# Mutating a nanobody against a bacterial phosphomevalonate dehydratase small subunit-like domain

The surface this nanobody covered was a largely hydrophobic patch formed by two helical stretches, with loops and a strand at its rim. It belongs to a bacterial phosphomevalonate dehydratase small subunit-like domain-containing protein.

Target sequence: MVLHGRKVIGGIAAGEALVSKMPLMGWGNVDAQHGYTVERNHPLYEVPYKGKVLVFTEPRGSGGFVGYGASRNFGTQPAAFLYRKGNNITIFAAMVMNVPTVTDFDQDPTEVIETGDYVVVNGDLGLVEVTKRALSGV

Starting nanobody: QVKLEESGGGLVQAGGSLRLSCAASGRTSSIDNMGWFRQTPGKERELVAAIDRDGSEIHYADSVKGRFTISRDNAKSTVYLQMNSLKPEDTAVYYCAAVLDDDISGYWGPGTQVTVSS

Backbone model:
Amino acid sequence: MVLHGRKVIGGIAAGEALVSKMPLMGWGNVDAQHGYTVERNHPLYEVPYKGKVLVFTEPRGSGGFVGYGASRNFGTQPAAFLYRKGNNITIFAAMVMNVPTVTDFDQDPTEVIETGDYVVVNGDLGLVEVTKRALSGV
Amino acid sequence: QVKLEESGGGLVQAGGSLRLSCAASGRTSSIDNMGWFRQTPGKERELVAAIDRDGSEIHYADSVKGRFTISRDNAKSTVYLQMNSLKPEDTAVYYCAAVLDDDISGYWGPGTQVTVSS
């Protein structure tokens, strides 16, 4: 299936989806060396995001660029960012991460994409192709 | 909505210093986070330094810590990068970047060349 959104950062990336309906805060709550959140109430607590296509709804409250910048410095950044709705915090985080990023989708990406789906992001066109993971064993 | 314009680049010998400035125009009262990025030919653009609106959160790339200082003057809508102890590997095009607190777009300057000769 194909989702349409708005380009934030161009380029092409692909990987397994890592989906959360809860925003990932970049400020102080990121272990950048290992590439995961340390926010204990977050569903992705200590789940590595390196090389994944991260899929979020929208940011909540303030998030800082410091955590995202440090993750980029360690090479633990995701392959791409997908947001349902962008704001200034997520846009700057995408600029800092410098990975293909698409937001403001015509469909909620967190409702359509599931963790483990294979996702191809064309950031230049704002297009996202989703291949549903095989259902064997789930 | 916001236009960013860098200045202060140029040619400098290793061990020297440069100060980059980035003046913003347009909807400058809405500017939030700002930063400096750099790019060498054939490589990805990388973050050099970033600063929040109040200057309370500052981040530096490991390669520049202790040598570069980011600061901002909100009254002039300007961000600065003081670059000391410059090395040949600091040679790059340096880009200013900003986001607004009421807009979902990122803004970039056209870039300024910094060349550090040995």

Numbering is sequential along each chain and follows no antibody scheme. All structures and outcomes here were computed, and none was confirmed by experiment.

In the starting model, the binder's Asn33 and CDR2 gathered around target Phe65 and Phe92. Its framework covered target Met95 and Val96, while CDR3 lay across target Asn88 and Ile91 and reached Arg6. Each design was built on the best so far, the incumbent, and compared with it.

## Design 1: Glu57→Leu/Ile104→Trp

Applied to the starting binder, Glu57→Leu/Ile104→Trp was predicted to be severely detrimental to binding. In CDR2, Glu57 had rested against target Trp27. In CDR3, Ile104 had lain against target Arg6 and Gly86, with a backbone hydrogen bond to the arginine. The variant could not be placed reliably. An indole may be too large for that rim, but the leucine could also be responsible.

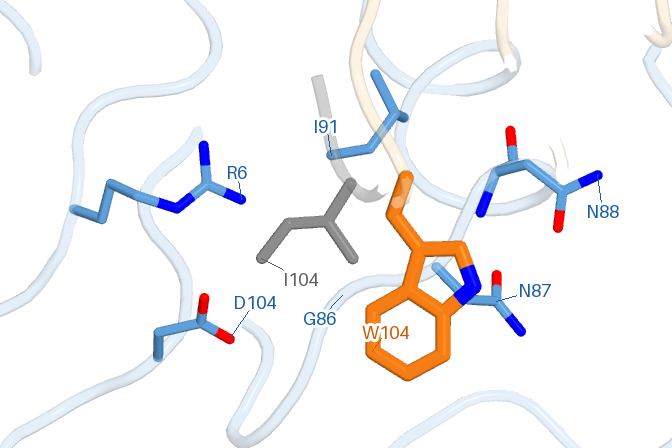
Ile104→Trp overlaid on the earlier pose near target Arg6 and Gly86, with the old side chain gray, the new one orange and target residues blue. These views use one predicted model apiece and draw its polar contacts as dashes; only those that persist from model to model count as bonds in the text.

## Design 2: Asn33→Thr/Ile104→Leu

With Asn33→Thr/Ile104→Leu, modelled binding dropped. In CDR1, Asn33 had touched both target Phe65 and Phe92, whereas threonine reached only Phe92. Leu104 added a contact with target Ile91 but gave up the backbone hydrogen bond to Arg6. Binder Ala50 and Asp52 also left Phe65, so poorer coverage of that ring may have contributed.

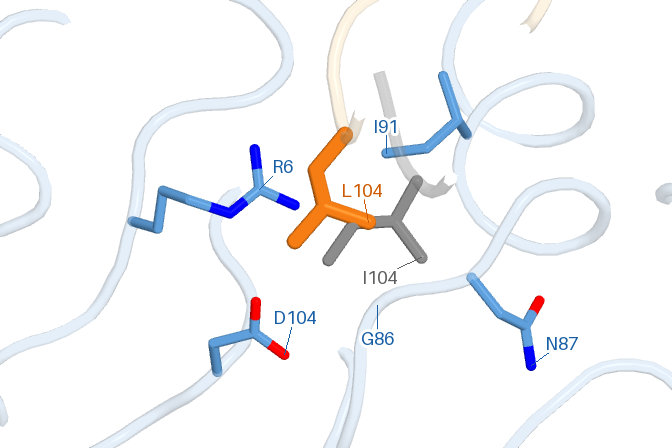
Ile104→Leu beside target Arg6, Gly86 and Ile91.

## Design 3: Asp103→Trp/Gly106→Asn

Set against the incumbent, Asp103→Trp/Gly106→Asn came out far behind in predicted binding. Both positions lie in CDR3, where Asp103 had only grazed target Asn88, and Gly106 target Ile91 and Met95. No dependable pose emerged. The added bulk, or the loss of glycine's backbone freedom, may have reshaped the loop.

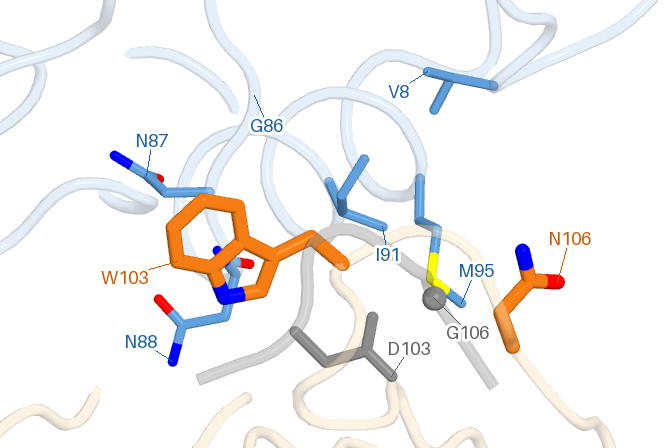
Asp103→Trp/Gly106→Asn near target Asn88, Ile91 and Met95.

## Design 4: Asn33→Trp/Ile51→Tyr

For predicted binding, Asn33→Trp/Ile51→Tyr was very harmful. Asn33 had contacted both target phenylalanines, while Ile51 in CDR2 scarcely met Phe65. Aromatic partners can suit such rings, but this complex had no trustworthy arrangement. Space may have been short, and since the isoleucine at the start of CDR2 usually points inward, tyrosine could have disturbed the binder itself.

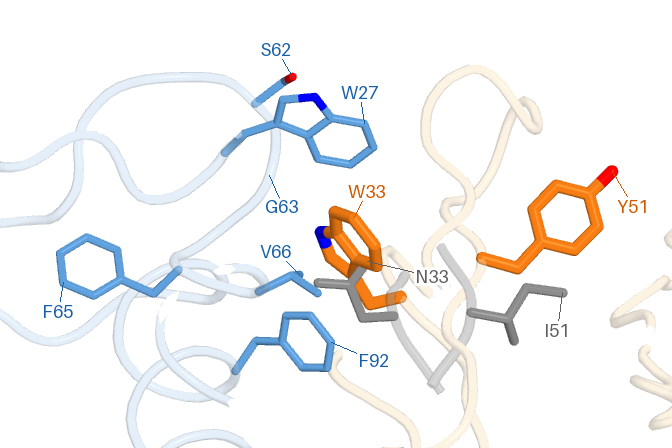
Asn33→Trp/Ile51→Tyr near target Phe65 and Phe92.

## Design 5: Ser105→Ala/Tyr107→Phe

In this binder, Ser105→Ala/Tyr107→Phe was predicted to be strongly detrimental to binding. These CDR3 residues had only brushed target Ile91 and Met95, respectively, and each mutation merely removed a hydroxyl. Yet the variant found no convincing pose, a result the contacts do not explain.

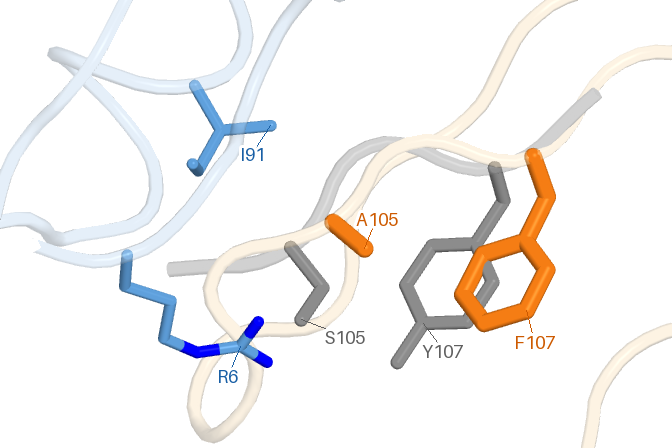
Ser105→Ala/Tyr107→Phe with target Arg6 and Ile91.

## Design 6: Glu57→Asp/Ile104→Asn

With Glu57→Asp/Ile104→Asn, modelled binding rose. Where glutamate had simply leaned on target Trp27, the shorter Asp57 hydrogen-bonded to it and touched target Val66. Asn104 kept the backbone bond to target Arg6 and shifted its packing to Asn87. Binder His59 also gained a hydrogen bond to the backbone of target Gly69.

Compact polar side chains plausibly suit these partly exposed edges, though neither mutation was tested alone. Both were carried forward in the new incumbent.

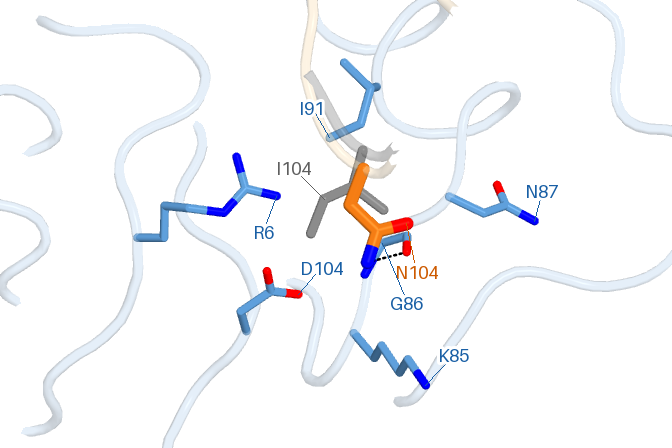
Ile104→Asn beside target Arg6, Gly86 and Asn87.

## Design 7: Gly35→His/Asp101→Gly

Comparing Gly35→His/Asp101→Gly with the incumbent, the prediction heavily favored the incumbent. Gly35 in CDR1 had made only glancing contact with target Phe92, as had Asp101 in CDR3 with target Asn88. The variant's placement was unreliable. Histidine may have filled room that Phe92 needed, or the new glycine may have loosened CDR3.

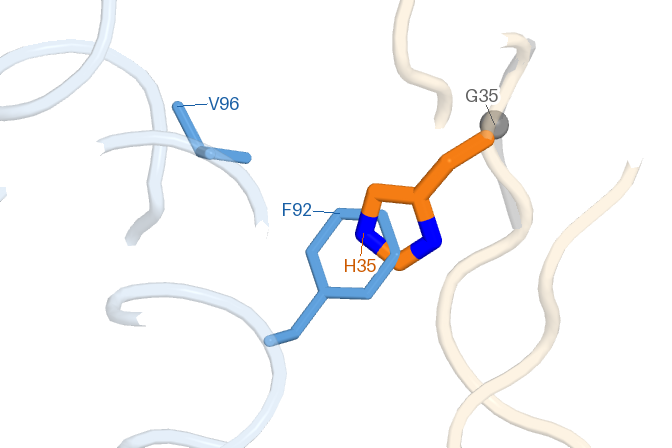
Gly35→His overlaid on the earlier pose near target Phe92 and Val96.

## Design 8: Asn33→Leu/Asp101→Leu

For modelled binding, Asn33→Leu/Asp101→Leu was highly damaging. Like threonine before it, Leu33 kept target Phe92 but lost Phe65, and Leu101 stayed at the fringe of target Asn88. Binder Asp52 also left Phe65, and the hydrogen bonds to target Gly69 and Asn98 disappeared, although Asp57 gained one to target Ser62. At position 33, fit appeared to matter more than hydrophobicity, with the caveat that it never changed alone.

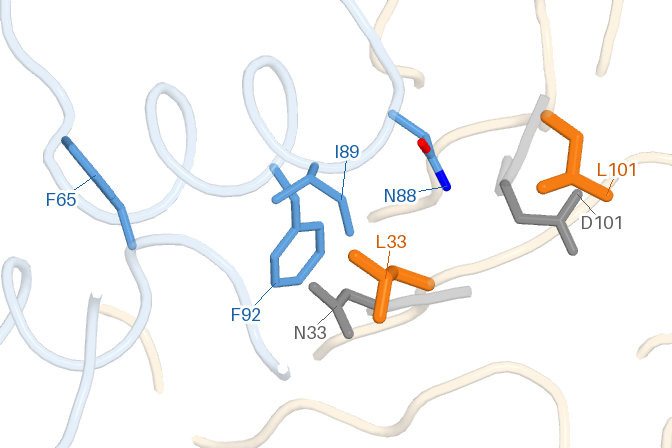
Asn33→Leu/Asp101→Leu near target Phe65, Asn88 and Phe92.

## Design 9: Ala50→Ser/Asn104→Ser

Applied to the incumbent, Ala50→Ser/Asn104→Ser was predicted to be detrimental to binding. Ala50 in CDR2 had touched both target phenylalanines, but serine retained only Phe92, and binder Asn33, Asp52 and His59 all lost Phe65 too. Ser104 preserved the backbone bond to target Arg6 and traded Asn87 for Gly86. A hydroxyl in the aromatic patch seems the likelier problem, though that is an inference.

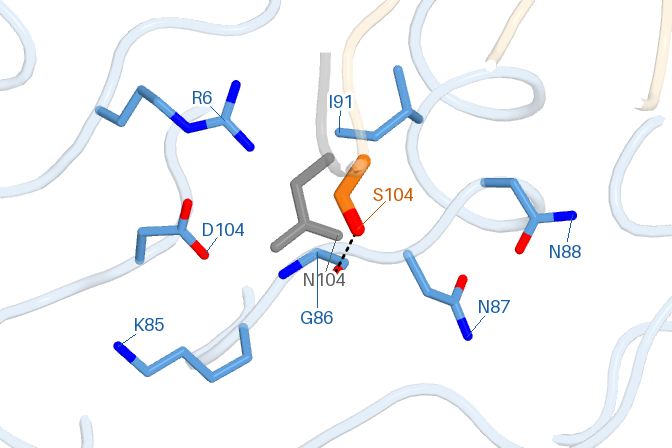
Asn104→Ser beside target Arg6, Gly86 and Asn87.

## Design 10: Asp32→Asn/Asp52→Pro

With Asp32→Asn/Asp52→Pro, predicted binding fell steeply. Asp32 in CDR1 had hydrogen-bonded to target Asn88, and Asp52 had lain against target Phe65. No credible complex was obtained. An amide accepts hydrogen bonds less strongly than a carboxylate, and proline could have distorted the CDR2 turn.

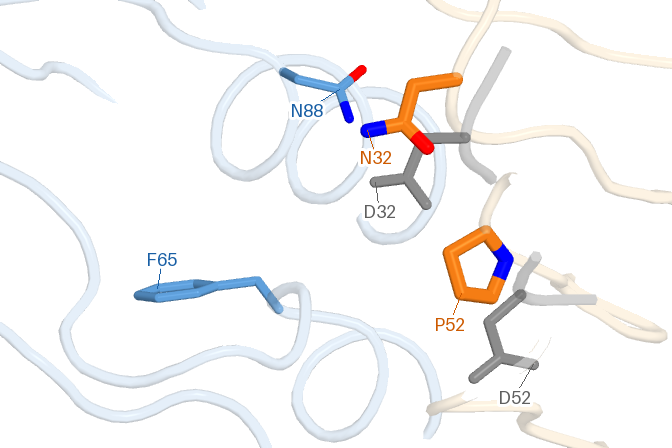
Asp32→Asn/Asp52→Pro near target Phe65 and Asn88.

## Design 11: Asp52→Ser/Tyr107→Arg

Between Asp52→Ser/Tyr107→Arg and the incumbent, the predicted advantage lay firmly with the incumbent. The variant's pose was too uncertain to read. Serine offers target Phe65 less surface than aspartate did, and arginine brought a charge to a position that had skimmed target Met95. Either could have mattered.

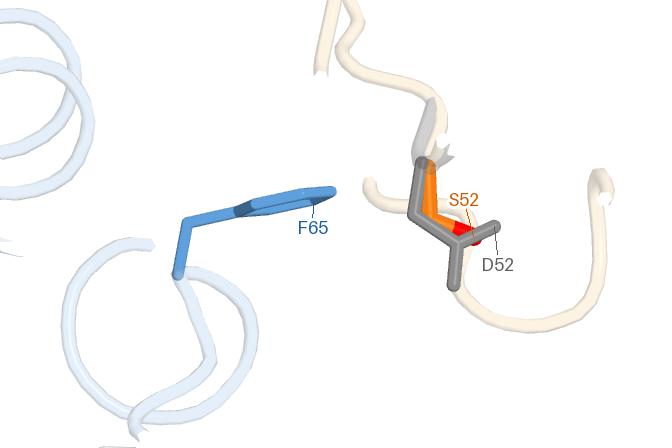
Asp52→Ser overlaid on the earlier pose beside target Phe65.

## Design 12: Asp32→Glu/Gly106→Val

For predicted binding, Asp32→Glu/Gly106→Val was very harmful, and again no reliable pose resulted. Glutamate kept the charge, but its extra length may have spoiled the hydrogen bond to target Asn88. Valine put a branched side chain where glycine had passed lightly over target Ile91 and Met95, possibly straining CDR3.

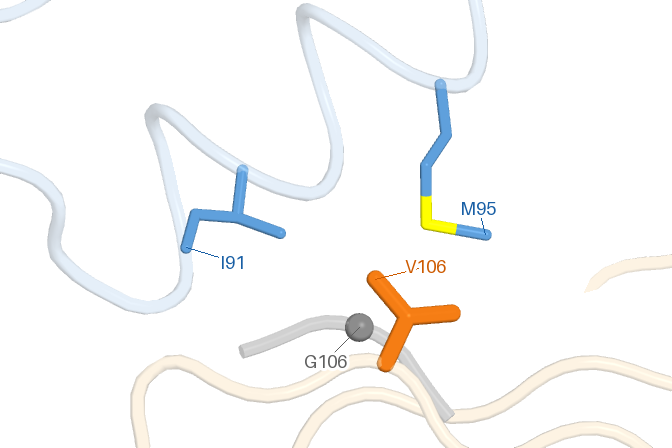
Gly106→Val near target Ile91 and Met95.

## Design 13: Met34→Phe/Gly106→Tyr

In the incumbent, Met34→Phe/Gly106→Tyr was predicted to be strongly detrimental to binding. Position 34 in CDR1 remained marginal to target Phe92. Tyr106 went well beyond glycine's light touch, packing against target Ile91 and Met95 and hydrogen-bonding to the backbone of target Val8.

However, binder Asn104 exchanged its bond to target Arg6 for one to Asn88, and the bonds from binder His59 to target Gly69 and binder Asp62 to target Asn73 were lost. The new contacts may have come at the price of shifting the wider interface.

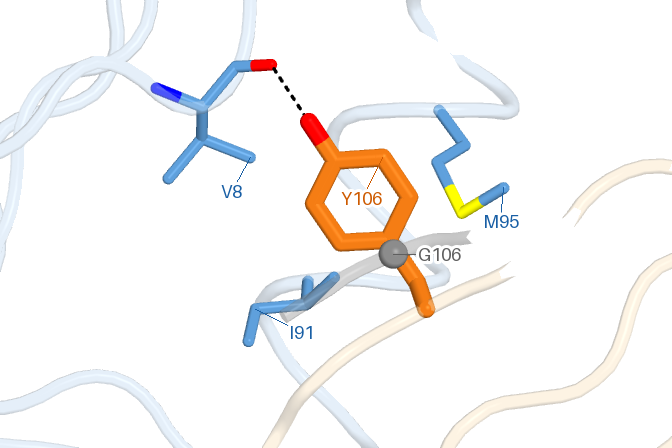
Gly106→Tyr beside target Val8, Ile91 and Met95.

## Design 14: His59→Met/Asp101→Glu

With His59→Met/Asp101→Glu, modelled binding increased. His59 in CDR2 had packed against target Phe65, Gly69 and Ala70 and hydrogen-bonded to Gly69 and Asn73. Methionine gave up those bonds but kept the packing and extended it to Val66, while binder Asp62 gained a backbone hydrogen bond to target Asn73. Glu101, like aspartate, hardly reached target Asn88.

A flexible nonpolar chain plausibly suits this helical face, although a contribution from Glu101 cannot be excluded. Both mutations entered the new incumbent.

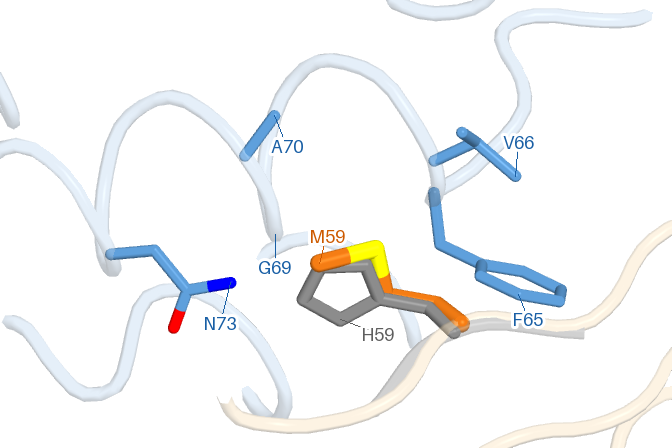
His59→Met against target Phe65, Val66, Gly69, Ala70 and Asn73.

## Design 15: Asp52→Tyr/Asp103→Lys

Against the incumbent, Asp52→Tyr/Asp103→Lys trailed badly in predicted binding. Asp52 had contacted target Phe65, and Asp103 had by now formed a backbone-to-backbone hydrogen bond with target Asn88. The variant could not be positioned with confidence. Tyrosine may have crowded Phe65, or the charge reversal may have unsettled CDR3.

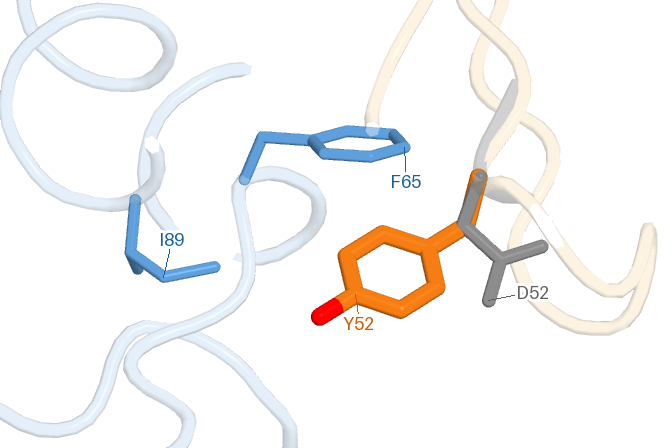
Asp52→Tyr overlaid on the earlier pose near target Phe65 and Ile89.

## The best design and what the target favors

Design 14 was the best overall, carrying Glu57→Asp/His59→Met/Asp101→Glu/Ile104→Asn. Its predicted binding was far better than that of the starting nanobody, with moderate confidence in the modelled interface.

Final nanobody: QVKLEESGGGLVQAGGSLRLSCAASGRTSSIDNMGWFRQTPGKERELVAAIDRDGSDIMYADSVKGRFTISRDNAKSTVYLQMNSLKPEDTAVYYCAAVLEDDNSGYWGPGTQVTVSS

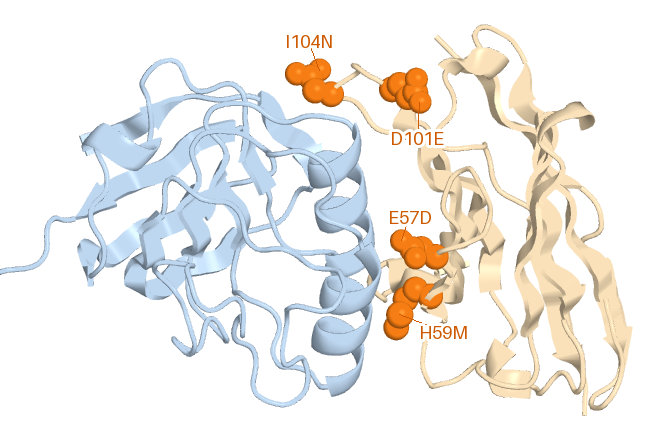
The final complex, with the target pale blue, the binder pale orange and side chains that differ from the start as orange spheres.

The predictions favored close coverage of target Phe65 and Phe92 by compact side chains at binder positions 33, 50 and 52, with flexible, nonpolar Met59 along the adjoining helix. Binder Val99 covered target Ile91 and Phe92, while framework Phe37, Leu47 and Trp108 covered target Met95 and Val96; these binder residues were never varied.

At the rim, the predictions favored short polar residues. Binder Asp32 hydrogen-bonded to target Asn88, and binder Asn104 to target Arg6 and Asp104. Binder Asp57 finished packed against target Trp27, and binder Tyr60 and Asp62 held target Asn73.

Because the mutations came in pairs, the warnings are provisional. The predictions argued against introducing large aromatics, uncovering target Phe65, or replacing binder Asp32, Asn33, Asp52, Asp103 or Gly106.